# Binder edits against a Microbacterium response regulator

The target was a response regulator transcription factor from Microbacterium, possibly shown as only one domain. Proteins of this family typically relay a sensed signal into a change in gene expression.

Target sequence: MGASSPMIAVVIDDDAAERSSVIEVLARAGLAVHSVSPATAVESVRRYSPVVTVLSIDIPDIPDTDGFEIARRIRAESATYLVVLSTRSAQSDVILGYQSGADCYMTKPLRPLELRARVEAMLRRARRS

The binder was an antibody Fv, a heavy-chain variable domain paired with a light-chain one. Residues are numbered sequentially along each chain shown.

Starting design: VH: QVQLQESGPGLVAPSQSLSITCTVSGFSLTSYGANWVRQPPGKGLEWLGMIYYDGDTEYNSALKSRLSISKDNSKSQVFLKMNSLHTDDTARYYCARRDKGALAYWGQGTTVTVSS VL: DIVLTQSPASLSASVGETVTITCRASGNIVNTLAWYQQKQGKSPQLLVYYASNLADGVPSRFSGSGSGTQYSLKINSLQPDDFGSYYCQHYLRGPYTFGGGTKLEIK

The site combined target loops (Pro38, Ala39 and Pro63 to Asp66) with helices carrying a mixed-charge surface: Arg46, Arg72 and Arg73 beside Glu69 and Glu77. A greasier patch lay around Phe68, Ile95 and Leu96. In the starting model, heavy-chain Asp54 and Asp56 paired with target arginines, heavy-chain Arg98 paired with Asp64 and Glu69, and heavy-chain tyrosines covered the loops. The light chain made fewer contacts.

All structures here are models, and whether an edit strengthened, weakened or left binding unchanged was also decided by computation, not by experiment. Each mutant was compared with the current lead, the best-ranked design up to that point.

## 1. Heavy-chain position 101

The edit was heavy-chain glycine 101 to methionine, in CDR-H3. Gly101 had no steady contact with the target. The mutant ranked higher and became the current lead. Met101 lay against target Thr65, Asp66 and Glu69, and light-chain Val30 also reached Ser92. The likely reason is size: methionine supplied a side chain where glycine had none.

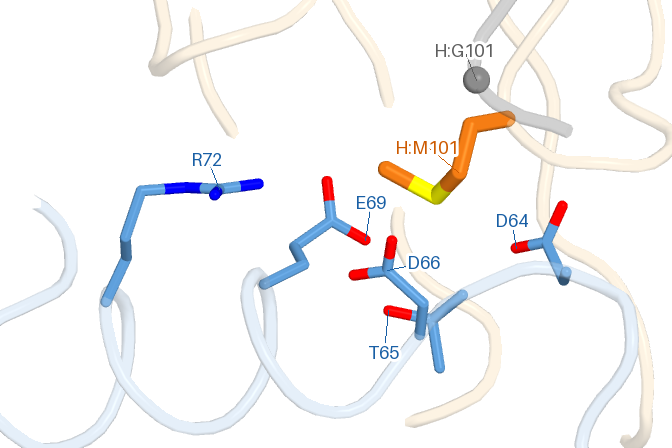
Close-up of heavy-chain glycine 101 to methionine, old side chain gray, new one orange, and target residues Asp64, Thr65, Asp66, Glu69 and Arg72 blue. Here and below, any dashes link polar atoms that lie close in one sampled model; the discussion ignores those that don't recur across predictions.

## 2. Heavy-chain positions 33 and 101

Two heavy-chain edits came together: glycine 33 to phenylalanine in CDR-H1, and methionine 101 to glutamine in CDR-H3. The backbone of Gly33 hydrogen-bonded to target Asp64, while Met101 covered Thr65, Asp66 and Glu69. Predicted binding was far weaker, so the current lead stayed. The model gave no reliable placement for either new residue. Phenylalanine's bulk may have crowded the Asp64 contact, but the pair cannot be separated.

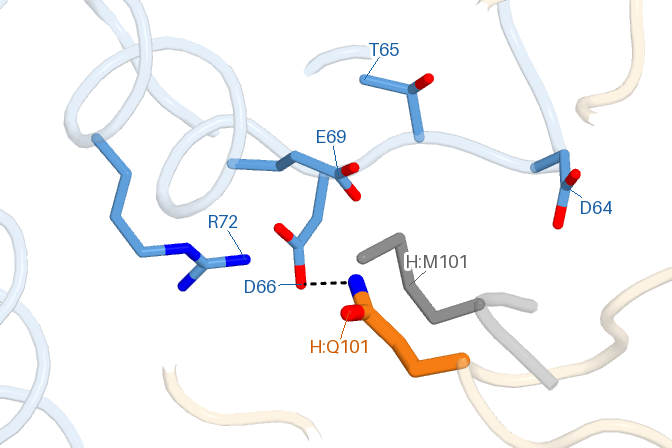
Close-up of heavy-chain methionine 101 to glutamine, with target residues Asp64, Thr65, Asp66, Glu69 and Arg72.

## 3. Heavy-chain positions 31 and 32

The edits were heavy-chain serine 31 to arginine and tyrosine 32 to tryptophan, neighbors in CDR-H1. Ser31 only grazed target Ile62 and Asp64; Tyr32 sat against Pro63 and Asp64. The mutant ranked level with the current lead, which was kept. Arg31 now met Pro63, and Trp32 held the tyrosine's contacts, plausibly because both are large and aromatic. Elsewhere, heavy-chain Glu58 formed a salt bridge with Arg72, heavy-chain Tyr53 bonded to the backbone of Ala39, and light-chain Tyr96 replaced Leu92 as a hydrogen-bond partner of Arg72. These gains brought no predicted advantage.

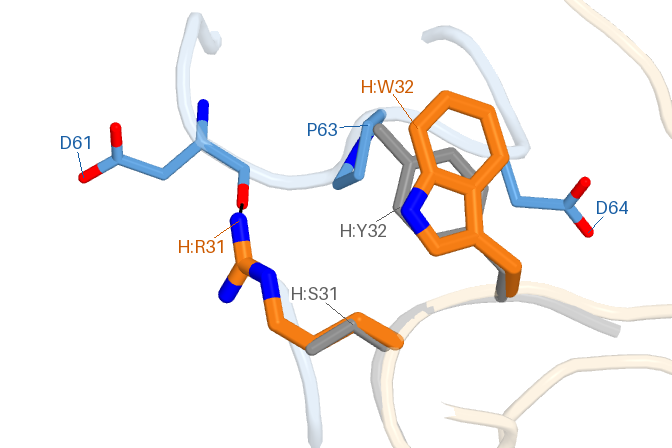
Close-up of heavy-chain tyrosine 32 to tryptophan and serine 31 to arginine, with target residues Asp61, Pro63 and Asp64.

## 4. Light-chain position 92

The edit was light-chain leucine 92 to proline, in CDR-L3. The backbone of Leu92 hydrogen-bonded to target Arg72. Predicted binding was stronger, and this mutant became the current lead. Pro92 kept the same backbone bond. The gains were elsewhere: heavy-chain Tyr53 to the backbone of Ala39, heavy-chain Glu58 to Arg72, and the backbone of light-chain Asn28 to Gln99. The contacts do not show how proline brought these about.

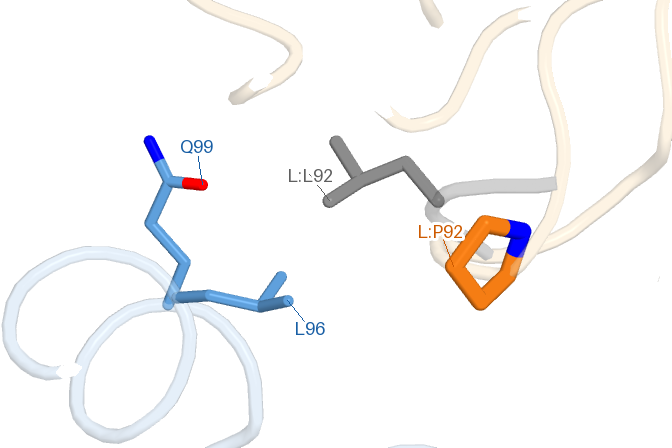
Close-up of light-chain leucine 92 to proline, with target residues Leu96 and Gln99.

## 5. Heavy-chain position 31

Heavy-chain serine 31 to arginine was tried alone, in CDR-H1. Ser31 made only slight contact with target Pro63 and Asp64. The mutant ranked far lower, and the current lead stayed. The binder settled in a different pose, where Arg31 formed a salt bridge with Asp14 and also met Asp58, Pro60 and Asp61. Arginine's charge probably favored that acidic area over the original site.

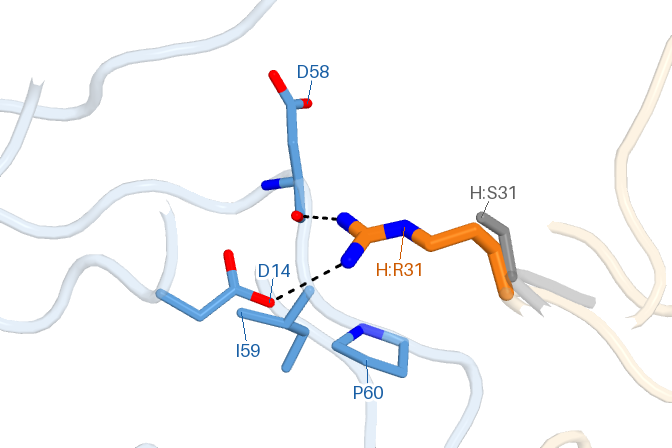
Close-up of heavy-chain serine 31 to arginine, the old binder laid onto the new pose, with target residues Asp14, Asp58, Ile59 and Pro60.

## 6. Heavy-chain position 52

The edit was heavy-chain tyrosine 52 to lysine, in CDR-H2. Tyr52 lay against target Glu69 and Arg73 and hydrogen-bonded to Arg72. Predicted binding was far weaker, leaving the current lead in place, and Lys52 had no trustworthy position. A positive charge beside two arginines was probably unfavorable, and the aromatic surface was lost.

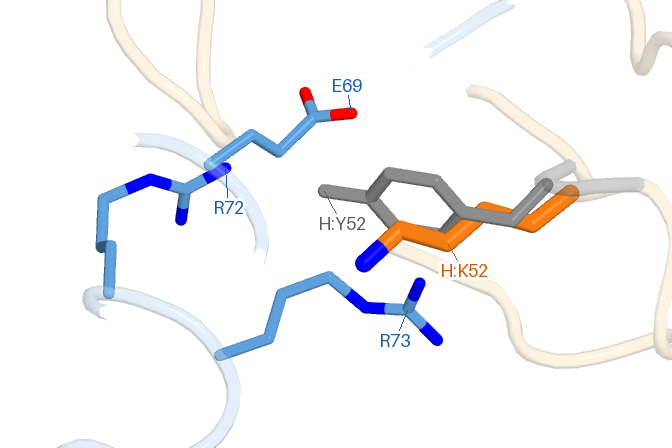
Close-up of heavy-chain tyrosine 52 to lysine, laid onto the earlier design's pose, with target residues Glu69, Arg72 and Arg73.

## 7. Heavy-chain position 54 and light-chain position 50

The edits were heavy-chain aspartate 54 to asparagine, in CDR-H2, and light-chain tyrosine 50 to phenylalanine, in CDR-L2. Asp54 formed a salt bridge with target Arg73; Tyr50 had only a marginal contact with Asp66. The mutant ranked far lower and was not carried forward. Neither new residue was placed reliably. Asparagine's lack of charge would remove the salt bridge, a likely cost, though the share owed to each edit is unknown.

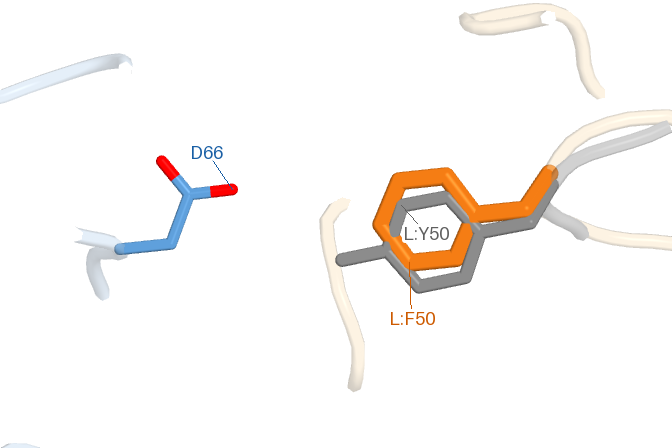
Close-up of light-chain tyrosine 50 to phenylalanine, laid onto the earlier design's pose, with target residue Asp66.

## 8. Heavy-chain positions 33 and 53

Heavy-chain glycine 33 became tyrosine, in CDR-H1, as tyrosine 53 became alanine, in CDR-H2. The Gly33 backbone bonded to target Asp64; Tyr53 covered Ala39 and Thr65, and its side chain bonded to the backbone of Ala39. Predicted binding was far weaker, and the current lead stood. Tyr33 kept the backbone bond and lay against Asp64, but Ala53 had no steady contact and heavy-chain Tyr52 lost Glu69. Alanine was probably too small to replace Tyr53, although Tyr33 may also have contributed.

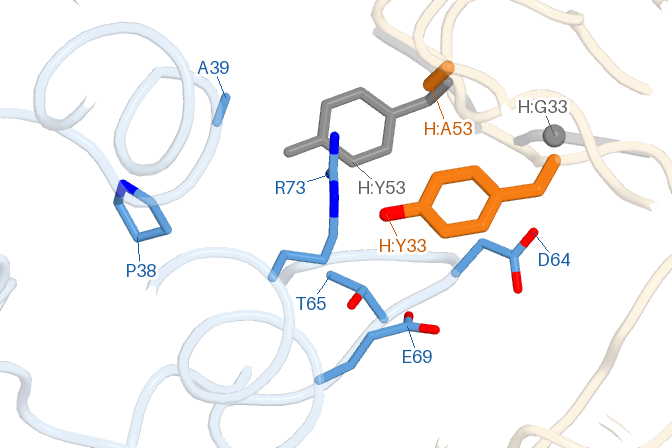
Close-up of heavy-chain glycine 33 to tyrosine and tyrosine 53 to alanine, with target residues Pro38, Ala39, Asp64, Thr65, Glu69 and Arg73.

## 9. Heavy-chain positions 53 and 56

Both edits fell in CDR-H2: heavy-chain tyrosine 53 to methionine and aspartate 56 to glutamine. Tyr53 served Ala39 and Thr65 as before, while Asp56 formed salt bridges with target Arg46 and Arg73, despite lying near the like-charged Glu77. The mutant ranked far lower, so the current lead remained, and neither replacement could be placed with confidence. Glutamine is neutral and could not form those salt bridges, a probable part of the loss.

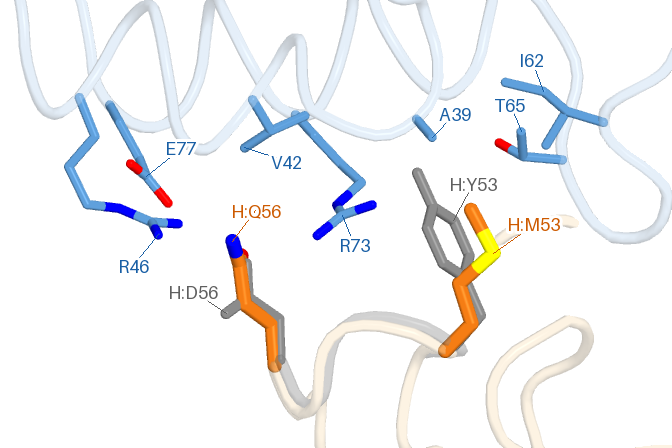
Close-up of heavy-chain tyrosine 53 to methionine and aspartate 56 to glutamine, laid onto the earlier design's pose, with target residues Ala39, Val42, Arg46, Ile62, Thr65, Arg73 and Glu77.

## 10. Heavy-chain position 32

The edit was heavy-chain tyrosine 32 to leucine, in CDR-H1. Tyr32 sat against target Pro63 and Asp64. Predicted binding was far weaker, and the current lead was retained. The binder moved to another pose, with Leu32 against Ser20, Ser21 and Glu24. Leucine lacks an aromatic ring, which may be what this position needed to hold the loop.

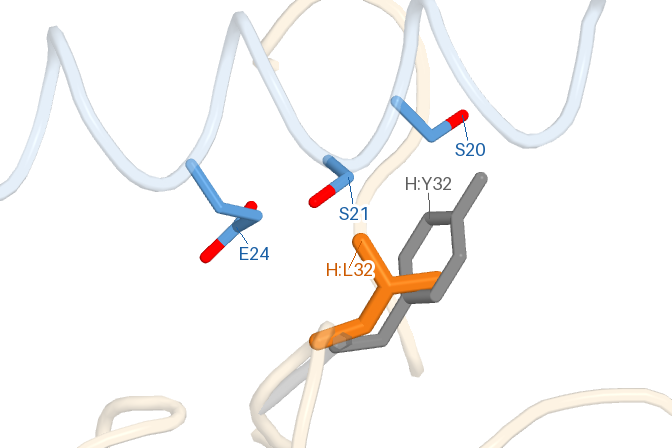
Close-up of heavy-chain tyrosine 32 to leucine, the old binder laid onto the new pose, with target residues Ser20, Ser21 and Glu24.

## 11. Light-chain position 28

The edit was light-chain asparagine 28 to methionine, in CDR-L1. The backbone of Asn28 hydrogen-bonded to target Gln99. The mutant ranked about equal to the current lead and was not carried forward. Met28 made only glancing contact with Gln99, and light-chain Thr32 lost its contact with Leu96. These edge contacts probably contributed little to the ranking.

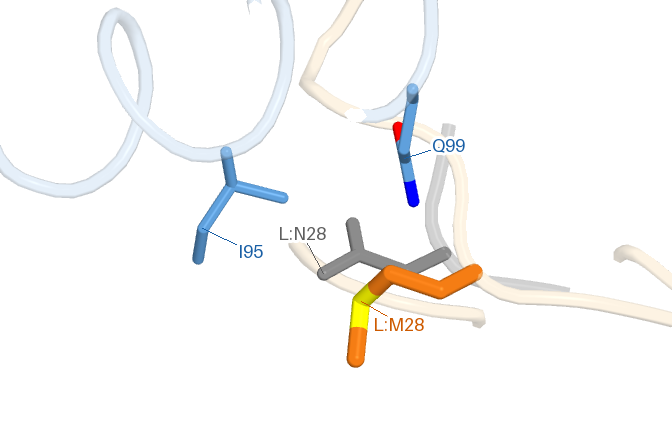
Close-up of light-chain asparagine 28 to methionine, with target residues Ile95 and Gln99.

## 12. Heavy-chain positions 32 and 56

The edits were heavy-chain tyrosine 32 to aspartate, in CDR-H1, and aspartate 56 to tyrosine, in CDR-H2. Tyr32 touched target Pro63 and Asp64; Asp56 paired with Arg46 and Arg73. Predicted binding was far weaker, and the current lead was unchanged. Neither new residue had a dependable position. A negative charge near Asp64 and the loss of one facing the arginines were both likely penalties, but they were not tested apart.

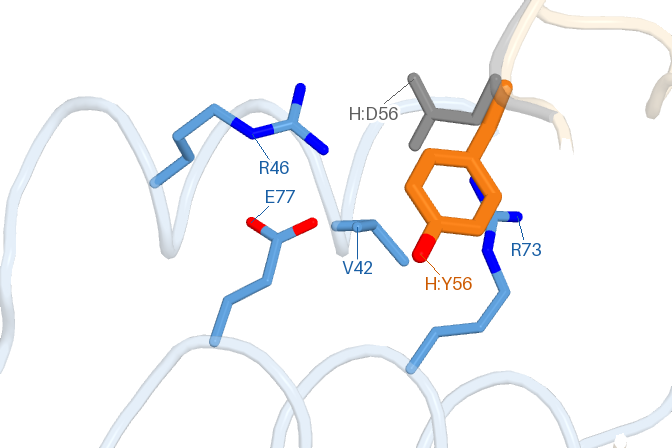
Close-up of heavy-chain aspartate 56 to tyrosine, laid onto the earlier design's pose, with target residues Val42, Arg46, Arg73 and Glu77.

## 13. Heavy-chain position 33

Heavy-chain glycine 33 to arginine was the only edit, in CDR-H1. Gly33 offered target Asp64 a backbone hydrogen bond. The mutant ranked far lower, and the current lead stayed. Arg33 kept that bond and added salt bridges with Asp64 and Glu69. Yet heavy-chain Tyr52 lost Glu69, Tyr53 lost its bond to Ala39, and Met101 lost Thr65. The large side chain probably disturbed its neighbors by more than its new charge pairs repaid.

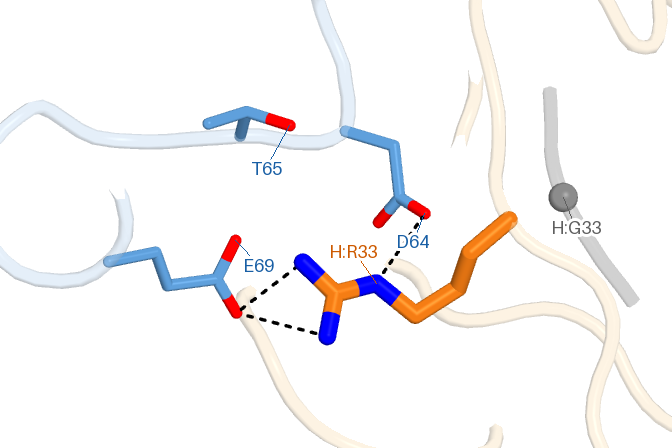
Close-up of heavy-chain glycine 33 to arginine, with target residues Asp64, Thr65 and Glu69.

## 14. Heavy-chain position 99 and light-chain position 93

The edits were heavy-chain aspartate 99 to asparagine, in CDR-H3, and light-chain arginine 93 to tyrosine, in CDR-L3. Asp99 had no steady target contact; Arg93 lay against target Gln99. Predicted binding was stronger, and the mutant became the current lead. Asn99 still touched nothing steadily. Tyr93 hydrogen-bonded to Asp66 and covered Asp66, Phe68, Glu69 and Leu96, while light-chain Tyr50 also bonded to Asp66. Tyrosine's aromatic, polar character suits that mixed patch, but the edits were never separated.

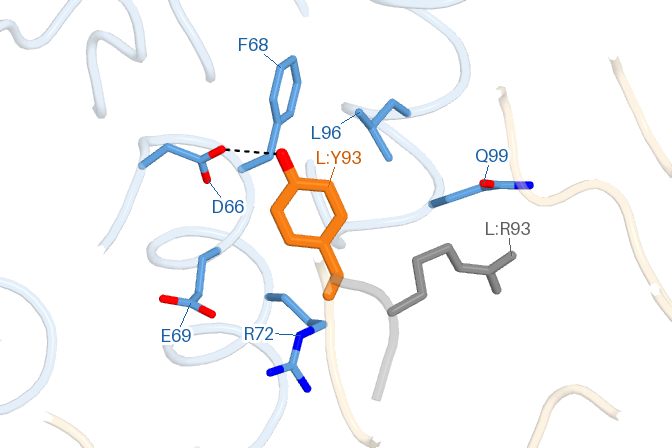
Close-up of light-chain arginine 93 to tyrosine, with target residues Asp66, Phe68, Glu69, Arg72, Leu96 and Gln99.

## 15. Heavy-chain position 101

The edit was heavy-chain methionine 101 to aspartate, in CDR-H3. Met101 lay against target Thr65, Asp66 and Glu69. The mutant ranked far lower, leaving the current lead in place, and Asp101 could not be placed reliably. Repulsion between its negative charge and Asp66 and Glu69 is the likely reason.

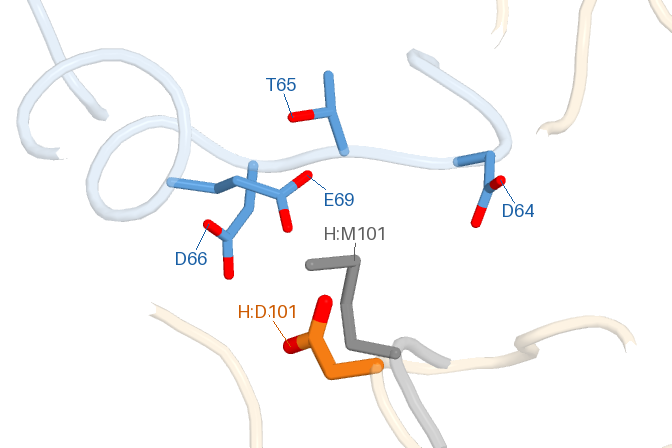
Close-up of heavy-chain methionine 101 to aspartate, laid onto the earlier design's pose, with target residues Asp64, Thr65, Asp66 and Glu69.

## 16. Heavy-chain positions 52 and 98

Heavy-chain tyrosine 52 became arginine, in CDR-H2, and arginine 98 became alanine, in CDR-H3. Tyr52 contacted target Glu69, Arg72 and Arg73. Arg98 formed salt bridges with Asp64 and Glu69 and bonded to the backbone of Asp64. Predicted binding was far weaker, so the current lead held, with no reliable position for either replacement. Alanine could not supply Arg98's charge, and Arg52 would face like-charged arginines; either could have contributed.

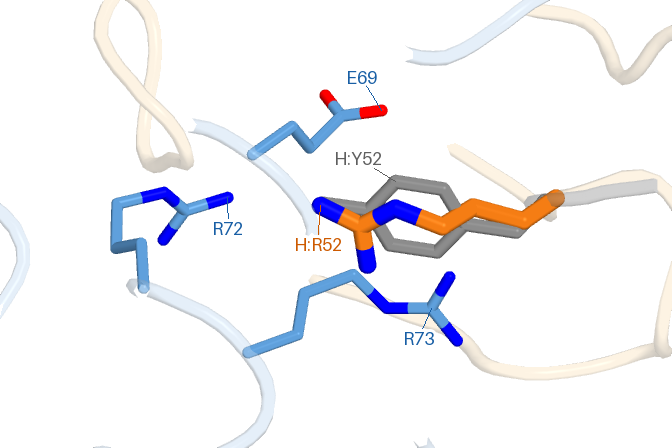
Close-up of heavy-chain tyrosine 52 to arginine, laid onto the earlier design's pose, with target residues Glu69, Arg72 and Arg73.

## 17. Heavy-chain positions 53 and 56

The edits were heavy-chain tyrosine 53 to asparagine and aspartate 56 to tyrosine, both in CDR-H2. Tyr53 covered target Ala39 and Thr65 and bonded to the backbone of Ala39; Asp56 paired with Arg46 and Arg73. The mutant ranked lower, and the current lead was kept. Asn53 had no steady contact, and Tyr56 lay against Arg73 without a salt bridge. The smaller side chain at 53 and the lost charge at 56 both probably mattered, in unknown proportion.

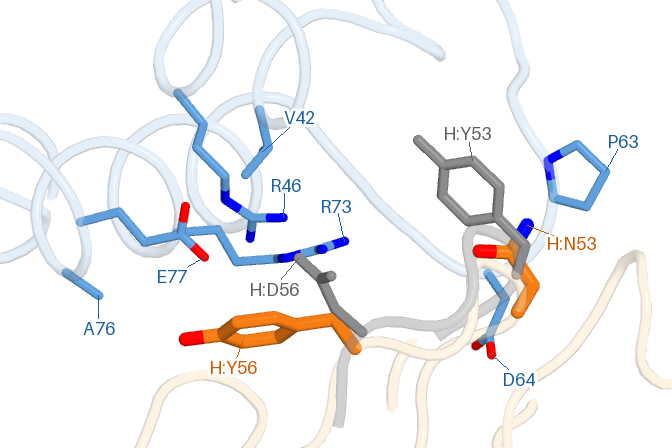
Close-up of heavy-chain aspartate 56 to tyrosine and tyrosine 53 to asparagine, with target residues Val42, Arg46, Pro63, Asp64, Arg73, Ala76 and Glu77.

## The final design

The overall best was the mutant carrying heavy-chain Met101 and Asn99 with light-chain Pro92 and Tyr93. It ranked far higher than the starting design, with a confidently modelled interface.

Final design: VH: QVQLQESGPGLVAPSQSLSITCTVSGFSLTSYGANWVRQPPGKGLEWLGMIYYDGDTEYNSALKSRLSISKDNSKSQVFLKMNSLHTDDTARYYCARRNKMALAYWGQGTTVTVSS VL: DIVLTQSPASLSASVGETVTITCRASGNIVNTLAWYQQKQGKSPQLLVYYASNLADGVPSRFSGSGSGTQYSLKINSLQPDDFGSYYCQHYPYGPYTFGGGTKLEIK

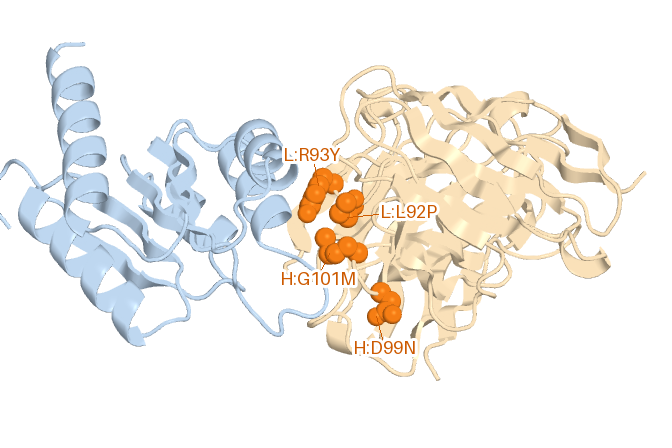
The whole final complex, target pale blue and binder pale orange, with side chains that differ from the start shown as orange spheres.

## What this target wants from a binder

The predictions favored a heavy chain that matched the target's charges. Acidic side chains at 54 and 56 suited Arg46 and Arg73, and arginine at 98 suited Asp64 and Glu69. Every mutant that removed one of these ranked lower, but always alongside another edit, so their individual weights remain uncertain.

Aromatic residues were favored at heavy-chain 32 and 52. At 32, leucine alone ranked far lower, while tryptophan, paired with Arg31, held level. At 52, lysine alone ranked far lower. Tyrosine was also favored at 53, though its replacements were tested only in pairs. Heavy-chain 33 was best left as glycine: arginine ranked far lower despite new salt bridges, a reminder that added contacts do not guarantee stronger predicted binding.

At heavy-chain 101, the predictions favored methionine over glycine and disfavored aspartate, so a sizeable, uncharged, greasy side chain appears suitable there. Arginine at 31 was a risk: alone it accompanied a changed pose, though with Trp32 in an earlier lead it did no predicted harm.

On the light chain, proline at 92 was favored, and tyrosine at 93 looked promising beside Asp66 and Leu96, with the caveat that it arrived with Asn99. Position 28 tolerated change. Above all, the predictions advised against placing negative charge near Asp64, Asp66 and Glu69, or positive charge near Arg72 and Arg73.